The target was a BLUF domain-containing protein from Planctomycetia.

Target sequence: MYQRILYTSRATNQISLRNVYDIIHTAHSHNNTLGITGALLFMDGYFIQMLEGLPIAVQTRFARIQRDRRHYDINVRIDEQTTSLAFPLEFMALRAGAEIDPDVLREHRYEPGLPADRYDGEQIKSFMMSCFAEPVLA

Starting nanobody, numbered sequentially along the chain: EVQLQASGGGLVQAGGSLRLSCAASRSLSDLILAGWYRQAPGKQRELVASILGSGSTFYPDSVKGRFAISRDNAENTVYLQMNSLKPEDTAVYYCNTIFGRGRRFWGQGTQVTVSS

Co-folded model of the target and the binder:
């Protein structure tokens, strides 16, 4: 039985693309050690992240994420047990806004920050999974 | 590999209705998204309906209230009900899907022609 946490947060205004890559490098190393898989989106100044793995590992990692000063306004949108992983082969997949297929944004009615009054956790999970799907090339 | 078979197009008079079908070669149980697009001659392809795995739907203003997307998990099929059709709805209609951890798949087009 795995735990899945999906959260949104706001990046501090001093975050750059270089900082996002550094965050991912650190996350990839820690997640590999803890057996955590997941994905991270950085879009419009917000982080959207899913963490999946054994409950103790996920809780340990999320506690560190909550203390990270590079973001604030952390809102947990999913916290559930699961028997299946959304990103089982990725220690932390990453995409930034420019890498997202515009069709996915339209199909999901994307709004910056994925406001909680407009999106529930399952809608955000579906959005994340669509963002990492590869388009069929013509 | 997923195969999508779109059907149900044809000629219809303005004000009429058509139901398009998009039959998938696999179960829809892990469907993330299905969508219907249309492309008229000389125009860019545009989204006309989408449905998420959760059941949430979206329609652009040009078809809102006239078109309805739905799914039938028992038949592995996504539908587009088109009502109150206008000549401006004339186009080739395409369905697409995203499953689980897969990629986006497109069906072949089906022609819809609305006569005045």
């Amino acid at each position: 039985m795995y735990q899945r946490i999906l959260y949104t947060s706001r990046a501090t205004n001093q975050i750059s693309l270089r900082n996002v890559y550094d965050i991912i490098h650190t996350a990839h190393s820690h997640n590999n050690t803890l057996g955590i898989t997941g994905a991270l989106l950085f879009m419009d100044g917000y982080f959207i992240q899913m963490l999946e793995g054994l409950p103790i590992a996920v809780q340990t990692r999320f506690a560190r994420i909550q203390r990270d000063r590079r973001h604030y306004d952390i809102n947990v949108r999913i916290d559930e047990q699961t028997t299946s992983l959304a990103f089982p082969l990725e220690f932390m997949a990453l995409r930034a806004g420019a890498e997202i297929d515009p069709d996915v944004l339209r199909e999901h009615r994307y709004e910056p920050g994925l406001p909680a009054d407009r999106y529930d956790g399952e809608q955000i999970k579906s959005f994340m999974m669509s963002c990492f799907a590869e388009p069929v090339l013509a | 590999e997923v195969q999508l078979q779109a059907s149900g197009g044809g000629l219809v008079q303005a004000g009429g209705s058509l139901r398009l079908s998009c039959a998938a070669s696999r179960s829809l149980s892990d469907l993330i998204l299905a969508g219907w697009y249309r492309q008229a001659p000389g125009k860019q392809r545009e989204l006309v309906a989408s449905i998420l795995g959760s059941g949430s739907t979206f329609y652009p203003d040009s078809v809102k209230g006239r078109f309805a997307i739905s799914r039938d998990n028992a038949e592995n099929t996504v539908y587009l009900q088109m009502n109150s059709l206008k000549p401006e709805d004339t186009a080739v209609y395409y369905c697409n899907t995203i499953f689980g951890r897969g990629r986006r798949f497109w069906g072949q087009g089906t022609q819809v022609t609305v006569s005045s």

All structures were computer models, and all effects on binding were predicted by scoring them, not measured.

## Candidate 1: Leu33Asn and Leu52Gln

Two binder leucines became amides: Leu33 in CDR1, which lay against target Glu107, and Leu52 in CDR2, which lay against target His108. The candidate was inferior by the score, so the starting design remained the baseline. No reliable binding position emerged. Lost nonpolar packing may have been responsible, but the two effects could not be separated.

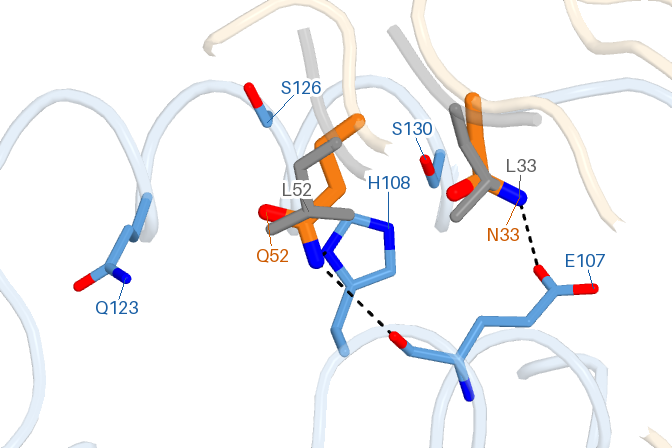
Leu33Asn and Leu52Gln near target Glu107 and His108, with old side chains gray, new ones orange and target residues blue. The close-ups each come from a single predicted structure, whose polar contacts are dashed; only those that persist from model to model count as bonds in the text.

## Candidate 2: Ile32Tyr and Gly100Met

Both changes added bulk to the binder. Ile32 in CDR1 had rested on target Ser126 and Met129, while Gly100 in CDR3 had only grazed that methionine. By the score, the result was far inferior. The modelled complex was uncertain, leaving crowding around target Met129 as only a possible cause.

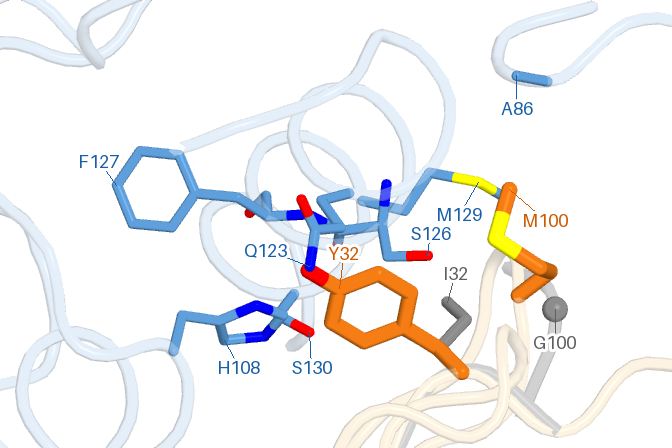
Ile32Tyr and Gly100Met superimposed on the baseline pose, near target Ser126 and Met129.

## Candidate 3: Arg101Lys

Lysine replaced the binder's Arg101, a CDR3 residue touching Ala86 and Pro88 in a target loop. This change was inferior by the score and gave no dependable pose. Since both side chains are positive, charge alone apparently did not define what suited this position.

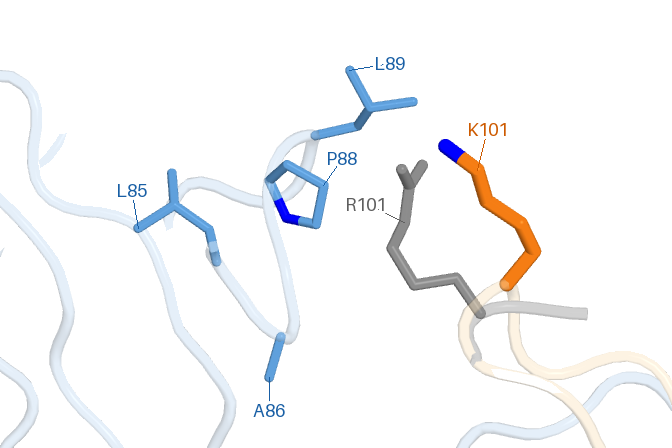
Arg101Lys beside target Ala86 and Pro88.

## Candidate 4: Arg104Phe

Binder Arg104 in CDR3 had formed salt bridges with target Asp101 and Glu107, and its backbone had hydrogen-bonded to that of target Glu134. Phenylalanine here proved far inferior by the score, and the binder could not be placed with confidence. A neutral ring cannot form salt bridges, which probably accounted for the loss.

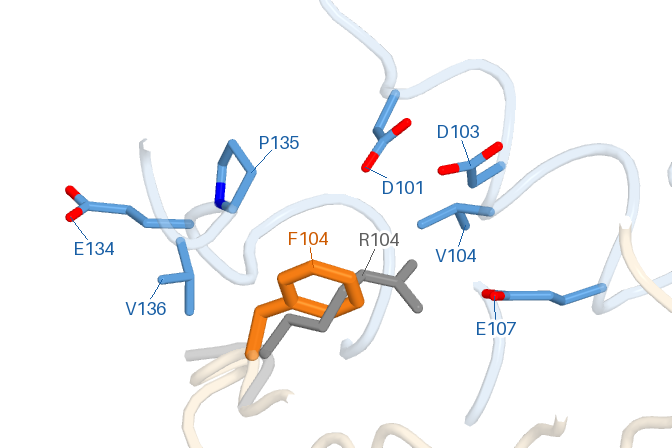
Arg104Phe overlaid on the baseline pose, with target Asp101, Glu107 and Glu134.

## Candidate 5: Ile32Leu and Phe105Asn

Binder Ile32, against target Ser126 and Met129, became its isomer leucine, and Phe105 in CDR3, which brushed target Val136, became asparagine. The pair was far inferior by the score. With no trustworthy pose, the contacts could not show whether altered branching or removal of the ring mattered more.

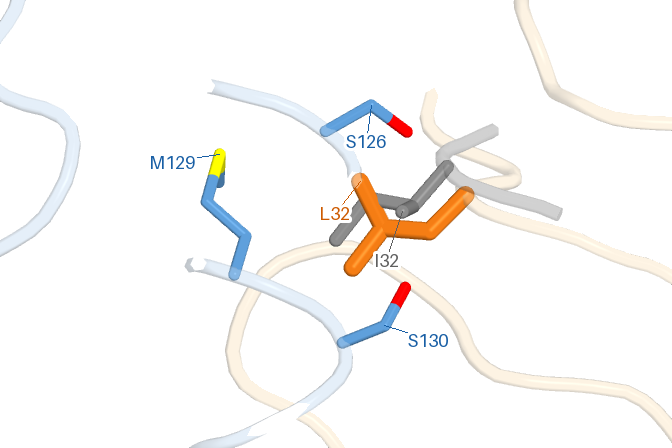
Ile32Leu beside target Ser126, Met129 and Ser130.

## Candidate 6: Ile98Val

In the binder's CDR3, Ile98 had packed against target Ser130 and Ala133. Trimming it by one carbon to valine gave a design inferior by the score. Its placement was uncertain, but the shorter side chain may have filled the space beside those small residues less well.

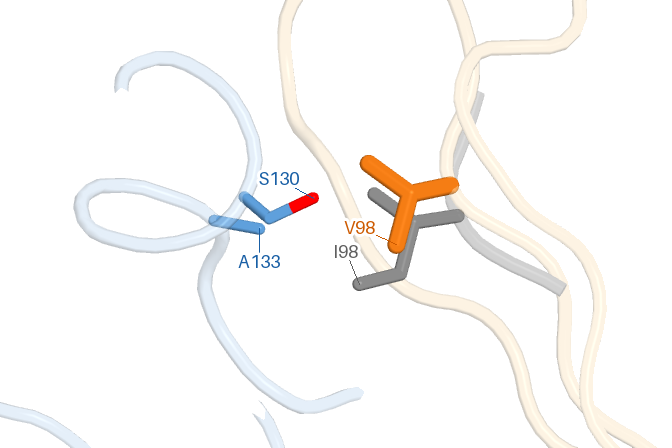
Ile98Val next to target Ser130 and Ala133.

## Candidate 7: Ser56Asn and Gly102Lys

Asparagine replaced binder Ser56 in CDR2, a hydrogen-bond partner of target Gln123, and lysine replaced Gly102 in CDR3, which scarcely reached target Ala133. The candidate was far inferior by the score. No convincing pose was found, so neither a disturbed hydrogen bond nor the added lysine could be singled out.

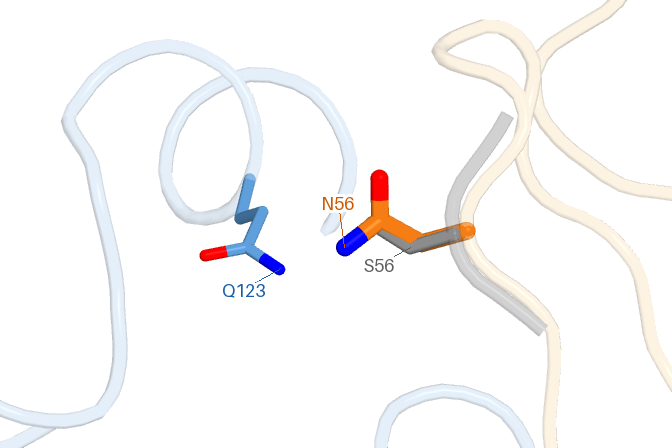
Ser56Asn beside target Gln123.

## Candidate 8: Arg101Tyr and Arg103His

Two binder arginines in CDR3 gave way to aromatic residues. Arg101 had touched target Ala86 and Pro88, and Arg103 had lain along target Glu134 and Val136. The score marked this design as far inferior, and its contacts were unresolved. Removing positive charge near an acidic target surface may have contributed.

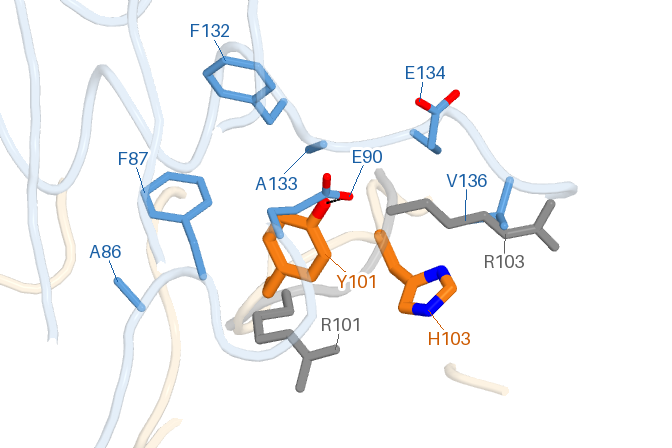
Arg101Tyr and Arg103His near target Ala86, Glu134 and Val136.

## Candidate 9: Leu52Phe and Ile98Leu

These changes reshaped two hydrophobic binder residues: Leu52, against target His108, and Ile98, against target Ser130 and Ala133. Together they were far inferior by the score and yielded no reliable pose. As with valine at position 98, the result suggested that shape mattered as well as hydrophobicity.

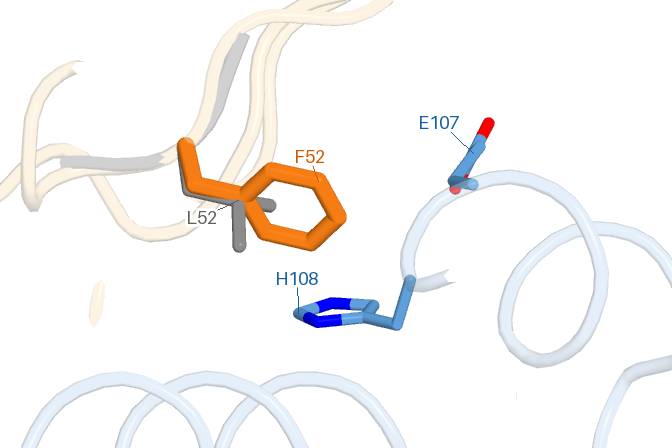
Leu52Phe superimposed on the baseline pose, near target Glu107 and His108.

## Candidate 10: Ile32Leu and Phe58Asp

Leucine again replaced binder Ile32, beside target Ser126 and Met129, while aspartate replaced Phe58 in CDR2, which leaned on target Arg109. The outcome was inferior by the score. Aspartate can pair with arginine, but the model was too uncertain to support such a bridge. The starting design was still the baseline.

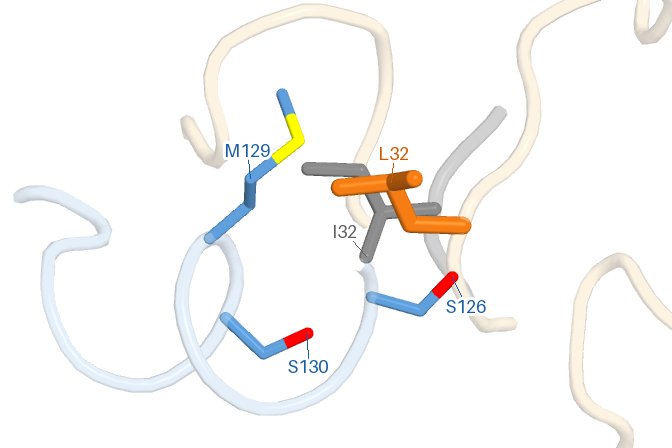
Ile32Leu with target Ser126, Met129 and Ser130.

## Candidate 11: Ile32Asn and Arg101Ile

Binder Ile32, on target Ser126 and Met129, became polar, while binder Arg101, on target Ala86 and Pro88, became hydrophobic. This candidate was far superior by the score and became the baseline.

Asn32 hydrogen-bonded to the side chains of target Ser126 and Ser130 and to the backbone of Ser126, and its own backbone also bonded to Ser126. Ile101 settled against target Phe87 and Met129. An amide facing hydroxyls and a hydrocarbon facing nonpolar groups both plausibly helped, although neither change was tested alone.

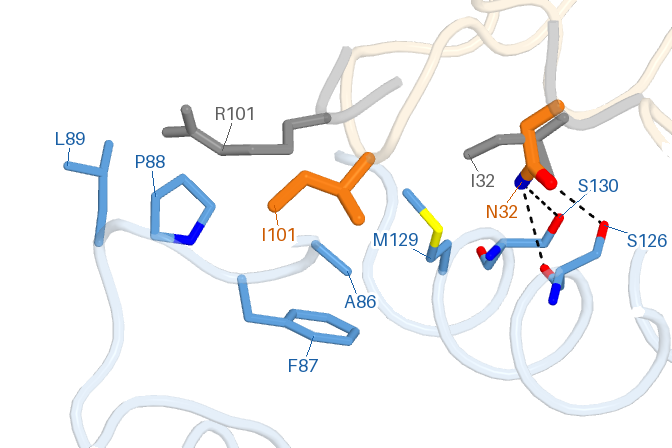
Ile32Asn and Arg101Ile among target Phe87, Ser126, Met129 and Ser130.

## Candidate 12: Leu33Trp and Leu52Ala

Binder Leu33, against target Glu107, grew to tryptophan, and Leu52, against target His108, shrank to alanine. By the score, the design was far inferior. The binder took a different pose, with Trp33 on target Tyr21, Ile24, His25 and His28, and Ala52 on target His25. The move suggested that the reshaped surface no longer fitted the original site.

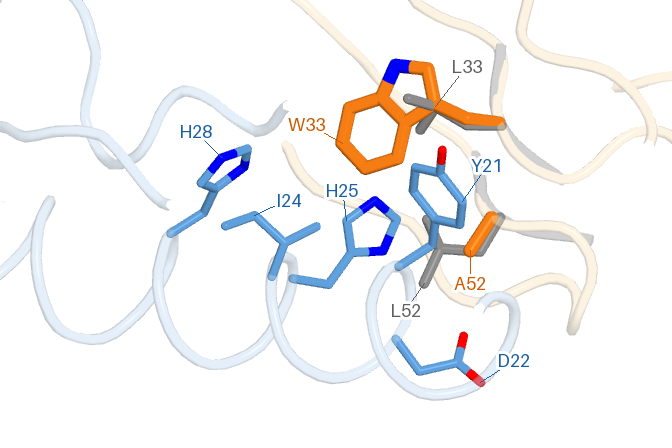
Leu33Trp and Leu52Ala near target Tyr21, Ile24, His25 and His28, with the old binder overlaid on the new pose.

## Candidate 13: Ile101Tyr and Phe105Leu

Tyrosine replaced binder Ile101, which touched target Phe87 and Met129, and leucine replaced Phe105, at the edge of target Val136. The candidate was about level by the score, and the baseline was kept. Tyr101 retained both partners and also reached target Ala86, Pro88, Glu90 and Phe132, while Leu105 stayed marginal. The wider contact brought no evident gain, unless the second change offset it.

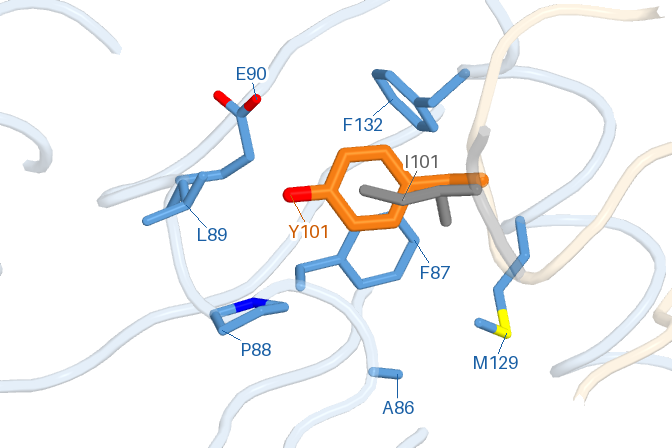
Ile101Tyr among target Phe87, Glu90, Met129 and Phe132.

## Candidate 14: Gly102Arg

In the baseline, binder Gly102 shared a backbone-to-backbone hydrogen bond with target Glu134. Arginine at this position was superior by the score and was carried forward.

Arg102 kept that bond, formed a salt bridge with target Glu90 and hydrogen-bonded to the backbone of target Phe132. It also packed against target Phe87, Met129, Phe132 and Ala133. Its long stem and charged tip probably suited this nonpolar patch bordered by an acid. Elsewhere, binder Leu52 gained contact with target Gln123, while binder Ile101 lost its packing and the Asn32 backbone lost its bond to target Ser126.

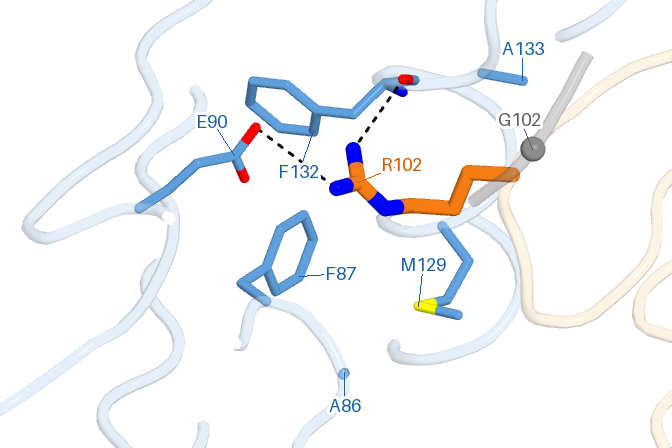
Gly102Arg among target Phe87, Glu90, Met129 and Phe132.

## Candidate 15: Leu33Ser and Phe58Tyr

Binder Leu33, now touching target Glu107 and His108, became serine, and Phe58, on target Arg109, gained a hydroxyl. The combination was far inferior by the score, with no dependable pose. Every replacement of Leu33 had accompanied a decline, hinting that its size and nonpolar character mattered, though each came with a second change.

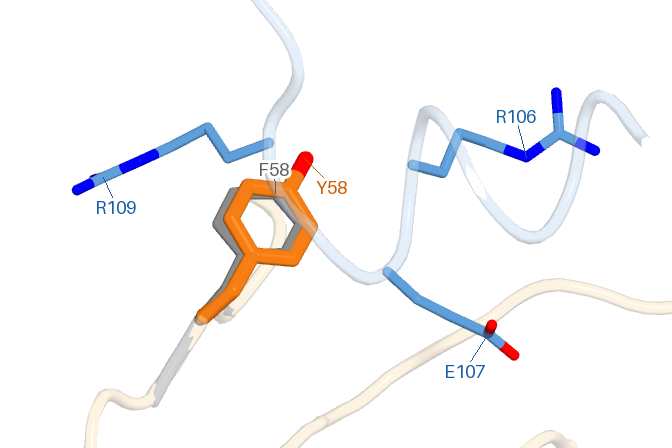
Phe58Tyr overlaid on the baseline pose, near target Arg106, Glu107 and Arg109.

## Candidate 16: Asn32Ile and Phe58Tyr

Binder Asn32, hydrogen-bonded to target Ser126 and Ser130 and touching Met129, reverted to isoleucine. Binder Phe58, on target Arg109, again became tyrosine. The result was inferior by the score. Ile32 packed against target Ser126 and Met129 without hydrogen bonds, Tyr58 touched target Arg106 and Arg109, and binder Leu52 left target Gln123. The missing amide bonds were a likely cost, but the tyrosine could not be excluded.

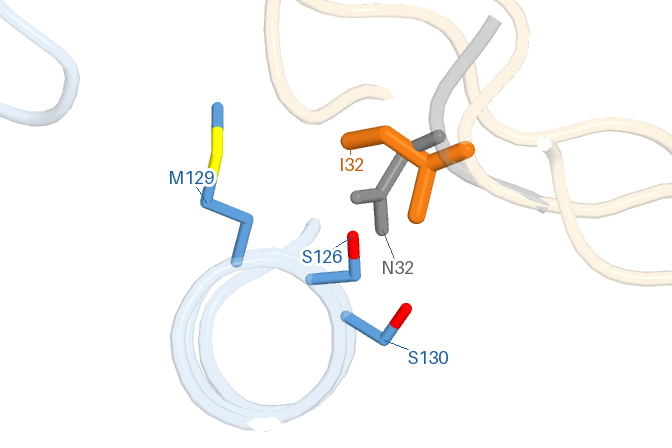
Asn32Ile beside target Ser126, Met129 and Ser130.

## Candidate 17: Phe58Ile and Ile101Asp

Isoleucine replaced binder Phe58, on target Arg109, and aspartate replaced binder Ile101, which no longer had a steady partner. Superior by the score, this candidate became the baseline.

The pose shifted. Ile58 lay against target Glu122 and Gln123, and Asp101 only brushed target Leu89. Binder Asn32 left target Ser126 to hydrogen-bond with the backbone of target Ala86, while binder Leu33 moved onto target Ser126 and Met129. The gain may have come from this overall reseating and could not be assigned to either change.

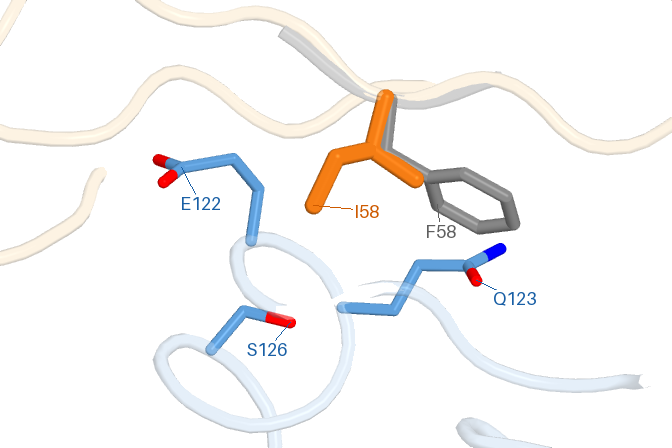
Phe58Ile near target Glu122, Gln123 and Ser126, with the old binder superimposed on the new pose.

## Candidate 18: Arg102Gln

Glutamine replaced binder Arg102, which had formed salt bridges with target Glu90 and Glu134, packed against Phe87 and Phe132, and bonded to the target backbone. The change was far inferior by the score and left no reliable pose. The shorter, neutral side chain could not keep the salt bridges, which probably outweighed any relief of repulsion from nearby target Arg95.

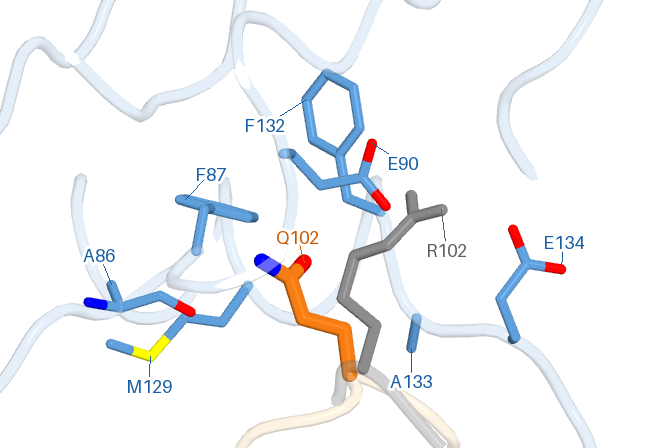
Arg102Gln overlaid on the baseline pose, near target Phe87, Glu90, Phe132 and Glu134.

## The resulting design

Candidate 17 was the best overall and was far superior to the start by the score. It carried Ile32Asn, Phe58Ile, Arg101Asp and Gly102Arg, and its interface was predicted with confidence.

Final sequence: EVQLQASGGGLVQAGGSLRLSCAASRSLSDLNLAGWYRQAPGKQRELVASILGSGSTIYPDSVKGRFAISRDNAENTVYLQMNSLKPEDTAVYYCNTIFGDRRRFWGQGTQVTVSS

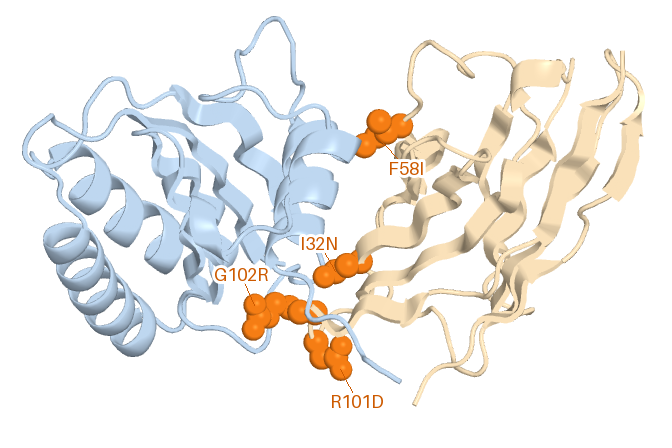
The final complex, with the target pale blue, the binder pale orange and side chains that differ from the start as orange spheres.

## What the predictions favored

The clearest preference was for arginine at binder position 102, superior by the score to both glycine and glutamine in single changes. It combined packing against target Phe87 and Phe132 with salt bridges to Glu90 and Glu134. Single changes to the starting binder also favored keeping Ile98 and Arg104. In the final model both touched target Ala133, and Arg104, now without its salt bridges, hydrogen-bonded to target Ser130 and the backbone of Glu134 and Val136.

Less directly, paired changes favored a small amide at binder position 32, leucines at 33 and 52, serine at 56 and isoleucine at 58, all along the target helix from Glu122 to Met129. Binder position 101 depended on context and ended at the periphery. The binder's framework residues Tyr37, Gln44 and Arg45 met target Arg106 and Glu107 but were never varied.

The predictions argued against removing the arginines at binder positions 102 and 104, reshaping Ile98, or making the leucines at 33 and 52 polar or very different in size.